The surface that the nanobody covers on its target, a coil-containing protein from an unclassified Caudoviricetes virus, is made of loops and the helices beside them. It mixes exposed hydrophobic side chains with polar and charged groups.

Target sequence: MNKKRVQQRLLQGLESEEKIDILISMTSIRGEAKLRYLKRHYVNGWSREHIKASGMDMSNFDSADKILNTVADKYTRLCELEGLVKKSVK

Starting nanobody: QVQLQESGGGLVQAGDSLRLSCAASGRTSGIEKMGWFRQAPGKEREFVAASRYGNIYGDSVKGRFTISRNNAKNTVYLQMNSLKPEDTAVYYCVARALGSGPNTGLEYDVFYWGQGTQVTVSS

Computed backbone of the complex, before any changes:
């Protein structure tokens, strides 16, 4: 089986700003609001509901979030292949 | 390399308090951040709280829950006050740690999860 599904590799409230900045830099995500609310979610623990209530277009947020998680998944998979982390079995 | 063991869950009534504990063992020197998630049946996992330079809380628990940490014991606590039936869930401890590759010495993020402890709040 050669298809691989994108796995959620980022944890709300548990990420560092530095990691998120680096991952963002590997994407074409632009727009101050999208970048700000991605950090609010992953670094500061804001829920999607809180972000929506703050005026963010959630379709745009979810599209950016998907891109960010794709890059995060690829980063983790590269680390697994190079022996930097153990393969995820669950 | 890090094992997490939660304790303190149980059955309580609405308005009660509970205190959860999560003890980390193994190679704990690399642990940067610890926190809690919860998952109710049929729902997605929800962020509850994290402890680092300051404490961070999910919107649904802010003001009712308090996270604290004893670094000497590598233990994190979740004080849950004014519990509601909607707080019913399995509560998971999580640790973000820097690991080193077996052959490289490079540091990288690793997440460790506990087995979970059930909290049930009845009216």
């Amino acid at each position: 089986m050669n298809k691989k599904r994108v796995q959620q590799r980022l944890l709300q409230g548990l990420e560092s700003e530095e990691k998120i900045d680096i991952l963002i830099s590997m994407t074409s995500i632009r727009g101050e609001a999208k970048l700000r609310y991605l950090k609010r979610h992953y670094v500061n623990g804001w829920s999607r509901e809180h972000i929506k209530a703050s005026g963010m277009d959630m379709s745009n947020f979810d599209s950016a979030d998907k891109i960010l998680n794709t890059v995060a998944d690829k980063y983790t998979r590269l680390c697994e292949l190079e022996g930097l982390v153990k393969k995820s079995v669950k | 390399q890090v094992q997490l063991q939660e304790s303190g869950g149980g059955l309580v009534q609405a308005g009660d308090s509970l205190r959860l504990s999560c003890a980390a063992s193994g190679r704990t020197s690399g642990i940067e951040k610890m926190g809690w998630f919860r998952q109710a049946p049929g729902k997605e996992r929800e962020f509850v709280a994290a402890s680092r330079y300051g404490n961070i809380y999910g919107d649904s628990v802010k003001g009712r829950f308090t996270i604290s940490r004893n670094n000497a014991k590598n233990t994190v606590y979740l004080q849950m006050n004014s519990l509601k039936p909607e707080d019913t869930a399995v509560y998971y401890c999580v640790a973000r740690a820097l690991g080193s590759g077996p052959n490289t010495g490079l540091e990288y993020d690793v997440f460790y999860w506990g087995q979970g402890t059930q909290v049930t709040v009845s009216s």

Residues are numbered sequentially along each chain, not by an antibody scheme. All structures and binding effects here are model predictions, and experiments might show something different.

At the start, the binder's Lys33, Phe37, Phe47, Val94 and Arg96 gather around target Leu14, in a loop. Its CDR2 meets the target between Asn44 and Ser47, while CDR3 reaches target Leu84 and Val85. Each trial is compared with the baseline, the best design up to that point.

## Trial 1: Gly101

Serine in place of Gly101, in CDR3, leaves predicted binding essentially unchanged. The glycine grazes target Gly83 and Leu84, and the serine grazes only Leu84. A small polar group seems to have little to gain at this edge, and the edit is not kept.

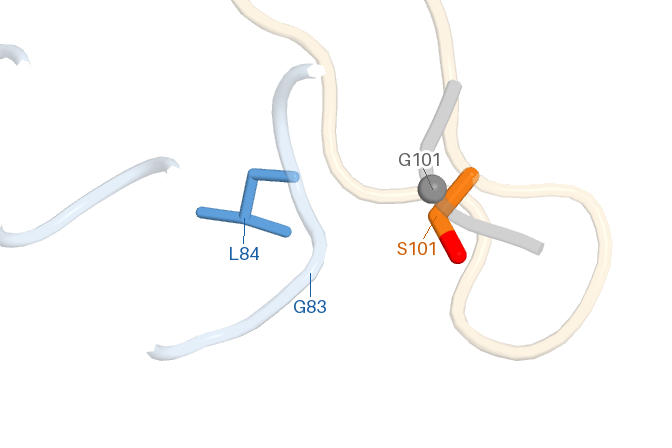
Serine in place of Gly101 near target Gly83 and Leu84, with the old residue in gray, the new one in orange and the target's residues in blue. Dashes in these pictures mark polar contacts in a single prediction; only those that persist from model to model count as bonds in the text.

## Trial 2: Ala50, Arg96 and Ser100

Histidine in place of Ala50 in CDR2, with tyrosine in place of Arg96 and phenylalanine in place of Ser100 in CDR3, is predicted to impair binding severely. In the baseline, Arg96 rests against target Leu14 and hydrogen-bonds to target Ser16. Ala50 brushes target Gly13 and Leu14, and Ser100 brushes target Leu84. The variant cannot be placed reliably on the target. The added rings may crowd the interface, but no single edit can be blamed, and all are discarded.

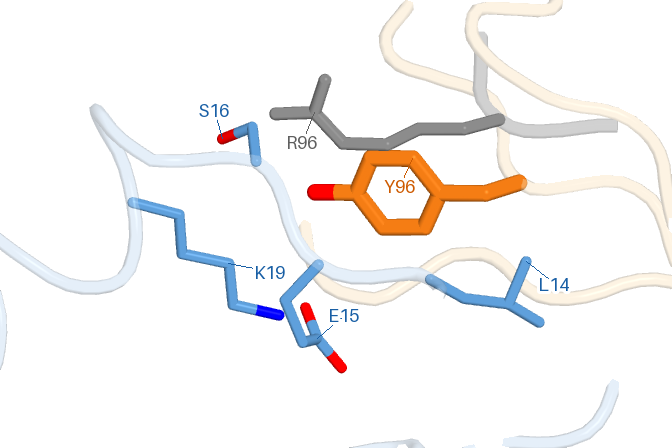
Tyrosine in place of Arg96, with target Leu14, Glu15, Ser16 and Lys19.

## Trial 3: Arg96

On its own, tyrosine in place of Arg96 comes out behind in the prediction and is dropped. Again the binding position is uncertain. A rigid ring probably cannot imitate arginine, whose flexible stem lies along target Leu14 while its polar tip reaches target Ser16. The loss is smaller than in trial 2, suggesting that the other edits there add harm.

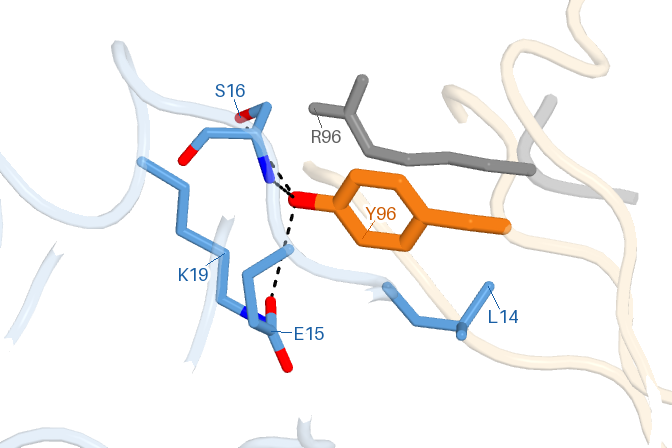
Tyrosine in place of Arg96, beside target Leu14, Glu15, Ser16 and Lys19.

## Trial 4: Tyr108

With tryptophan in place of Tyr108, in CDR3, the prediction is level with the baseline. The larger ring retains the tyrosine's contacts with target Leu84 and Val85 and extends to target Tyr75, but binder Leu106 comes away from Leu84. Gain and loss may cancel, and tyrosine stays.

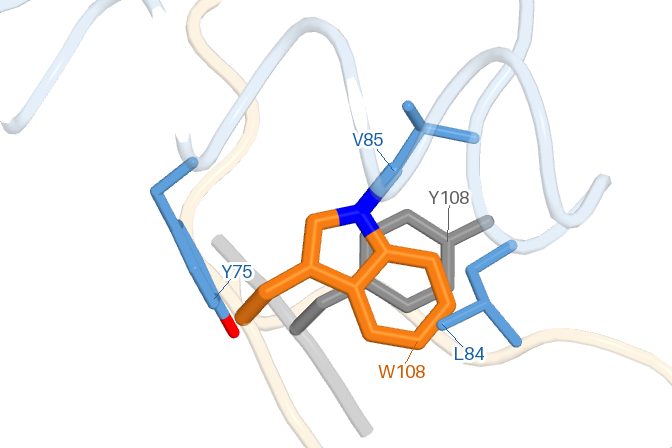
Tryptophan in place of Tyr108, with target Tyr75, Leu84 and Val85.

## Trial 5: Phe111

Tyrosine in place of Phe111, in CDR3, is computed to be neutral. Phenylalanine lies against target Leu11 and Glu15. Tyrosine holds on to Leu11 and hydrogen-bonds to target Glu15 and Lys19, while binder Lys33 gains a bond to the backbone of target Val43. Such bonds may do little more than replace those made with water. The baseline stands.

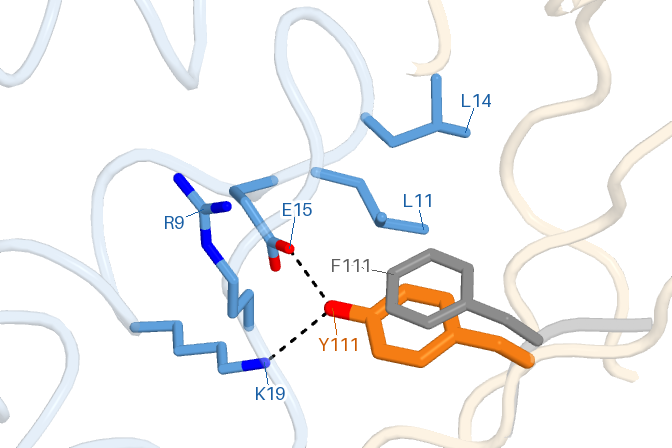
Tyrosine in place of Phe111, with target Leu11, Glu15 and Lys19.

## Trial 6: Val94

Tyrosine in place of Val94, at the base of CDR3, is computed to be strongly unfavorable and is rejected. Valine sits against target Leu14, whereas the variant yields no trustworthy arrangement of the complex. The likely cause is a lack of room for a large ring among the side chains surrounding that leucine.

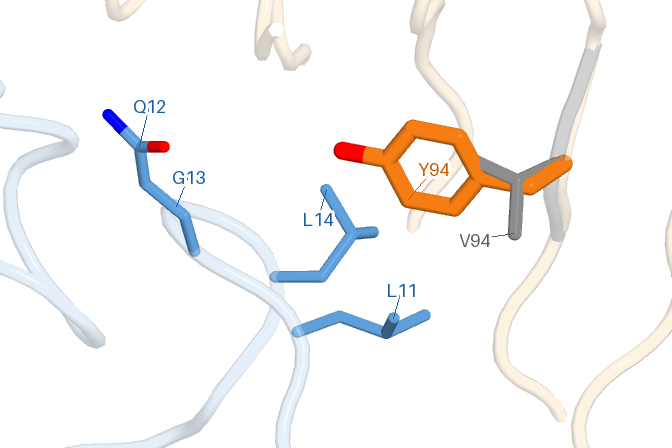
Tyrosine in place of Val94, with the variant laid onto the earlier design's pose near target Leu11, Gln12, Gly13 and Leu14.

## Trial 7: Phe111

Proline in place of Phe111 makes no clear difference to predicted binding. It preserves the contact with target Leu11 but not with Glu15, and the nanobody settles differently. Binder Ile-free CDR3 contacts change as Val110 reaches target Val85 and Arg96 loses its hydrogen bond to target Ser16. Binder Lys33 also loses its bond to target Gly13, and Phe47 leaves target Gly45. The contacts do not explain why these losses cost so little, but an aromatic ring appears optional here. The edit is not adopted.

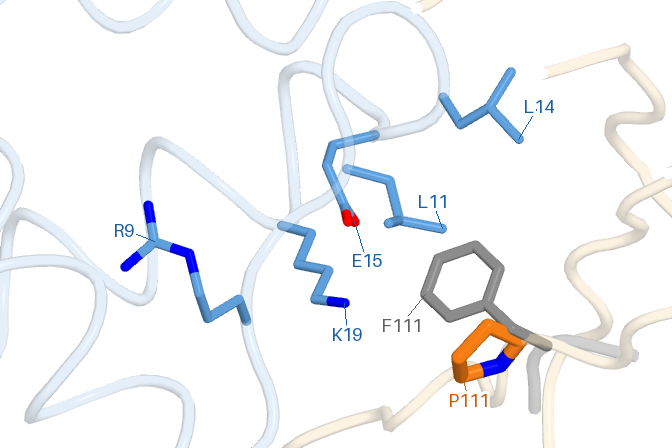
Proline in place of Phe111, with target Leu11, Leu14 and Glu15.

## Trial 8: Leu98, Ser100 and Val110

Arginine in place of Leu98, arginine in place of Ser100 and isoleucine in place of Val110, all in CDR3, are together predicted to improve binding. Positions 98 and 110 have no lasting hold on the target before or after, and position 100 still only skims target Leu84. Binder Arg96 trades its hydrogen bond to target Ser16 for simple contact, and binder Asp109 loses its salt bridge to target Lys19.

These contacts do not account for the gain. Added positive charge may suit the target's nearby glutamates, but no edit is tested alone. All three enter the baseline.

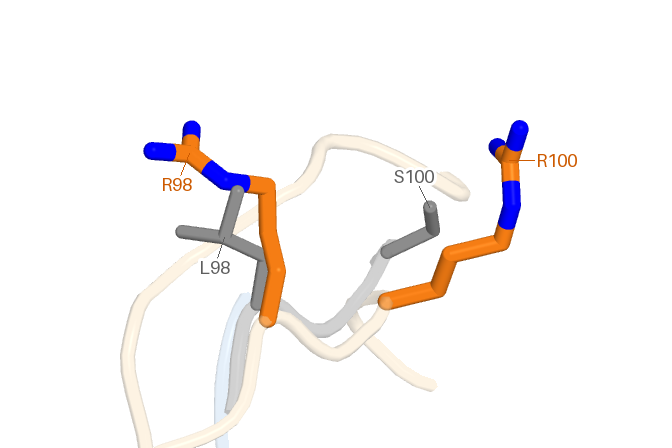
Arginine in place of both Leu98 and Ser100, with no target residue close enough to be drawn.

## Trial 9: Gly101

Asparagine in place of Gly101 comes out even in the prediction. A glancing contact with target Leu84 gives way to one with target Glu82. The backbone of binder Glu107 bonds to target Tyr75 and the Asp109 salt bridge returns, but binder Phe111 leaves target Leu14 and Glu15. As with serine, this position seems too peripheral to matter much, and glycine remains.

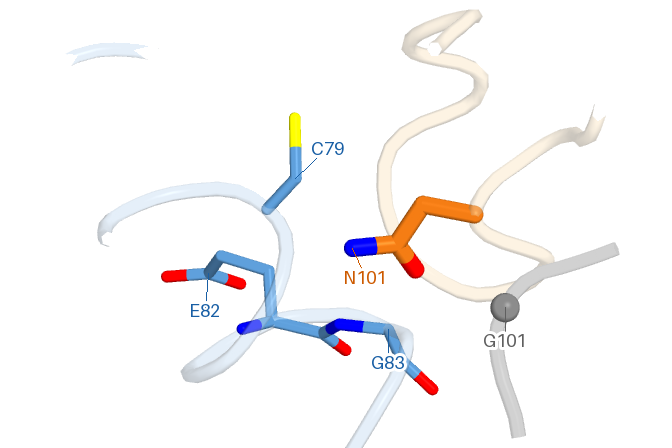
Asparagine in place of Gly101, with the old binder laid onto the new pose near target Cys79, Glu82 and Gly83.

## Trial 10: Ala50, Tyr57 and Phe111

Leucine in place of Ala50 and histidine in place of Tyr57 in CDR2, with leucine in place of Phe111, are computed to be unfavorable. Leu50 presses on target Gly13 and Leu14, which alanine only brushes. His57 lacks the tyrosine's faint contact with target Gly45, and Leu111 retains target Leu11 but not Leu14 or Glu15.

The nanobody moves, gaining a salt bridge from its Lys62 to target Glu49. Meanwhile binder Phe47 leaves target Gly13 and Leu14, and binder Ile56 leaves target Asn44. Leu50 may displace Phe47, though the edits cannot be separated. None is kept.

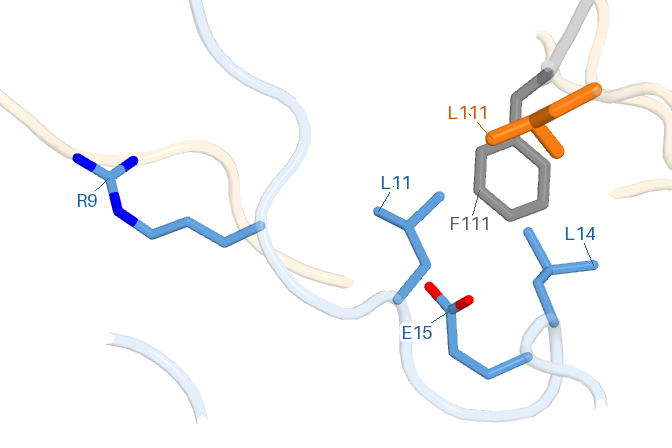
Leucine in place of Phe111, with target Leu11, Leu14 and Glu15.

## Trial 11: Asp59

Predicted binding holds steady with asparagine in place of Asp59, in CDR2. Aspartate hydrogen-bonds to target Ser47 and His50 and leans on the histidine, while the neutral amide keeps only the Ser47 bond. Neither the charge nor the His50 contact seems essential. The baseline is unchanged.

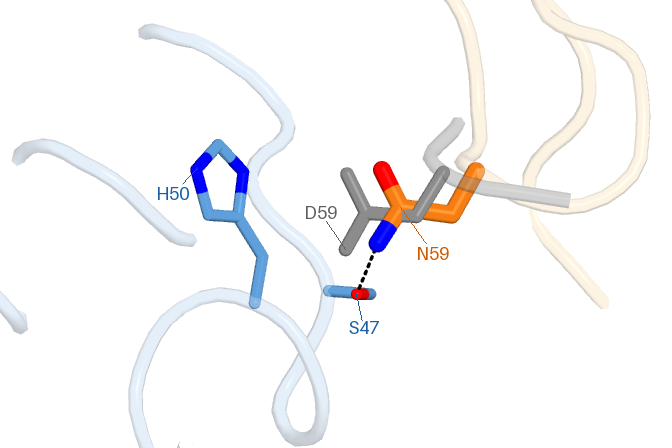
Asparagine in place of Asp59, with target Ser47 and His50.

## Trial 12: Lys33

Leucine in place of Lys33, in CDR1, is predicted to impair binding. Both side chains touch target Leu14, but only lysine can hydrogen-bond to the backbone of target Gly13. Binder Phe47, Arg96 and Phe111 also lose contact with target Leu14, Ser16 and Glu15, respectively, although the Asp109 salt bridge re-forms. Lysine's long stem and charged tip probably help seat this target loop, and it is retained.

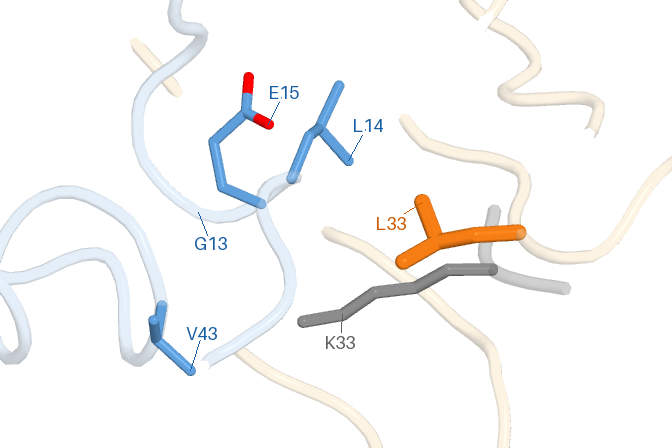
Leucine in place of Lys33, with target Gly13, Leu14, Glu15 and Val43.

## Trial 13: Tyr108

The design with aspartate in place of Tyr108 comes out behind in the prediction and is set aside. Tyrosine covers target Leu84, whereas aspartate finds no stable partner. The nanobody repositions, bringing its Leu106 against target Ile22. Since tryptophan is tolerated here, this hydrophobic patch appears to prefer a broad ring to a short, charged group.

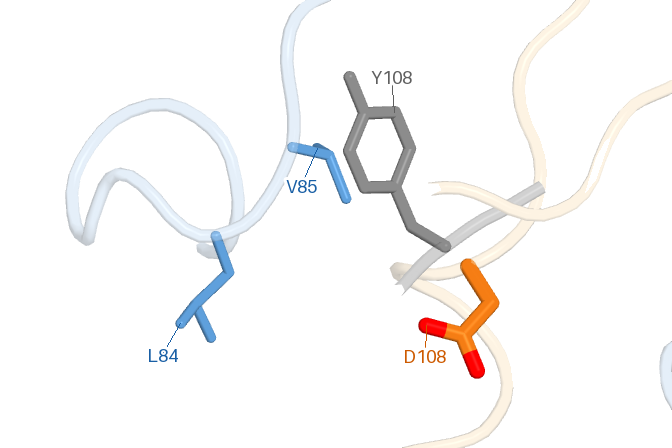
Aspartate in place of Tyr108, with target Leu84 and Val85.

## Trial 14: Val94

Lysine in place of Val94 falls far behind in the prediction, so valine stays. Where valine meets target Leu14, lysine leaves the model without a dependable complex. It would probably bury a charge in a tight, nonpolar space. Together with the tyrosine result, this points to a need for a compact hydrophobic residue.

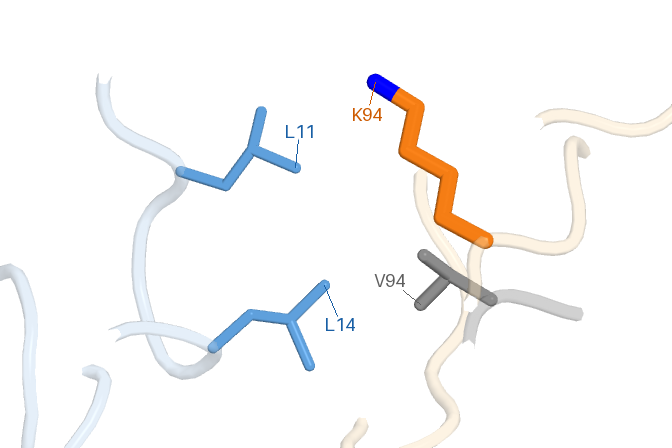
Lysine in place of Val94, with target Leu11 and Leu14.

## Trial 15: Tyr57

Serine in place of Tyr57 is computed to be favorable and joins the baseline. Tyrosine only grazes target Gly45, serine makes no persistent contact, and no other contact changes. The gain therefore has no visible explanation at the interface, although shedding a bulky ring might let CDR2 settle more easily.

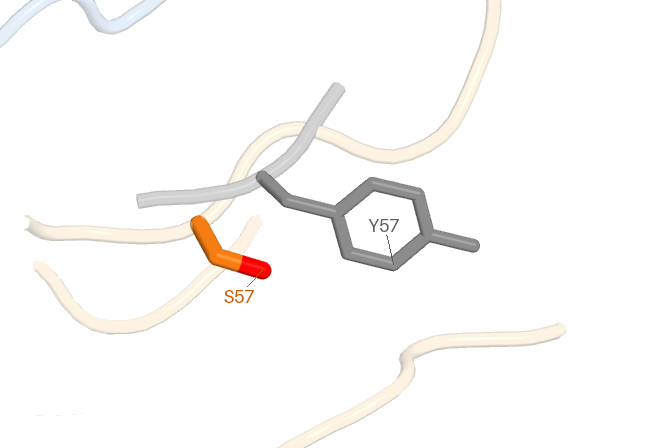
Serine in place of Tyr57, with no target residue close enough to be drawn.

## Trial 16: Gly99

Leucine in place of Gly99, in CDR3, is predicted to improve binding greatly. Glycine has no hold on the target, but leucine nestles against target Leu84. Further along the binder loop, Pro102 now meets target Glu82, and the backbones of Asn103 and Thr104 hydrogen-bond to that glutamate. Leucine plausibly both covers hydrophobic surface and steadies a flexible loop in a shape that fits the target helix. The edit is carried forward.

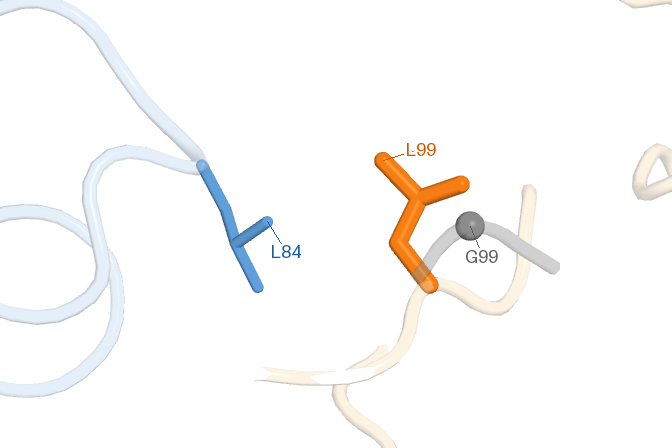
Leucine in place of Gly99, with target Leu84.

## Trial 17: Asp59

On this baseline, asparagine in place of Asp59 is again computed to be neutral. Aspartate touches and hydrogen-bonds to target Ser47 but lies near the like charge of target Glu49. Asparagine has no lasting contact, and binder Ile56 parts from target Asn44 and Gly45. Relief of the repulsion may offset these losses. Aspartate is kept.

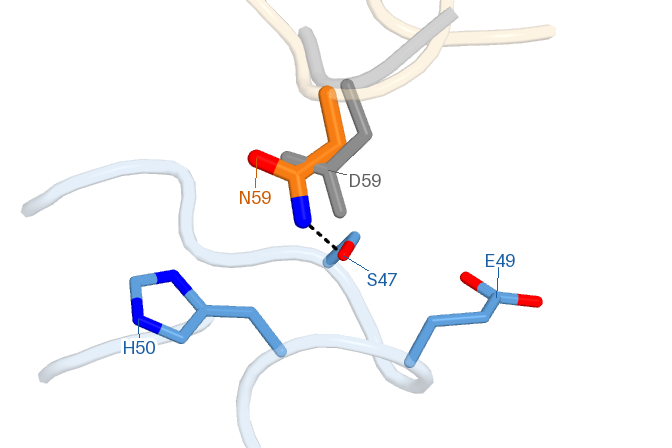
Asparagine in place of Asp59, with target Ser47, Glu49 and His50.

## What the target wants from a binder

The best design overall comes from trial 16 and carries Ser57, Arg98, Leu99, Arg100 and Ile110. It comes out far ahead of the start in the prediction, and its interface is modelled with confidence.

Final nanobody: QVQLQESGGGLVQAGDSLRLSCAASGRTSGIEKMGWFRQAPGKEREFVAASRYGNISGDSVKGRFTISRNNAKNTVYLQMNSLKPEDTAVYYCVARARLRGPNTGLEYDIFYWGQGTQVTVSS

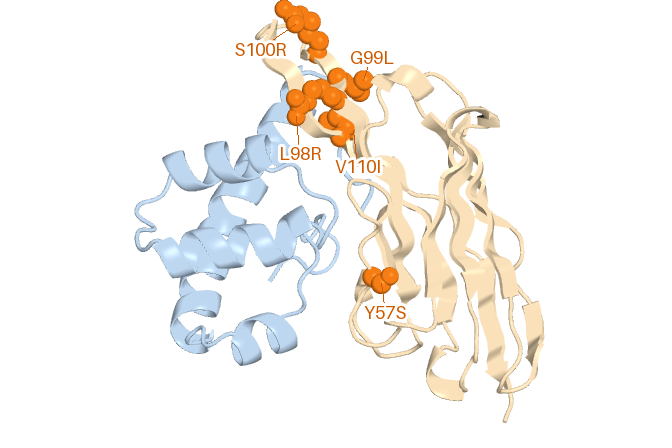
The whole final complex, with the target in pale blue, the binder in pale orange and the side chains that differ from the start as orange spheres.

The predictions favor a close fit around target Leu14. This calls for a compact hydrophobic residue at binder position 94, flanked by Phe37 and Phe47, and for the long, positively charged Lys33 and Arg96, which touch the target loop and bond to its backbone.

They also favor hydrophobic cover for target Leu84, from leucine at binder position 99 and an aromatic ring at 108, with the CDR3 backbone bonding to target Glu82. In the final model, binder Ile110 joins this patch and Arg98 forms a salt bridge with target Glu18, though their separate contributions are unknown. Serine is preferred to tyrosine at binder position 57, while positions 59, 101 and 111 tolerate the single edits tried.

The changes to avoid, according to the predictions, are bulk or charge at binder position 94, tyrosine at 96, leucine at 33 and aspartate at 108. Enlarging Ala50 is also suspect, although it is tested only alongside other edits.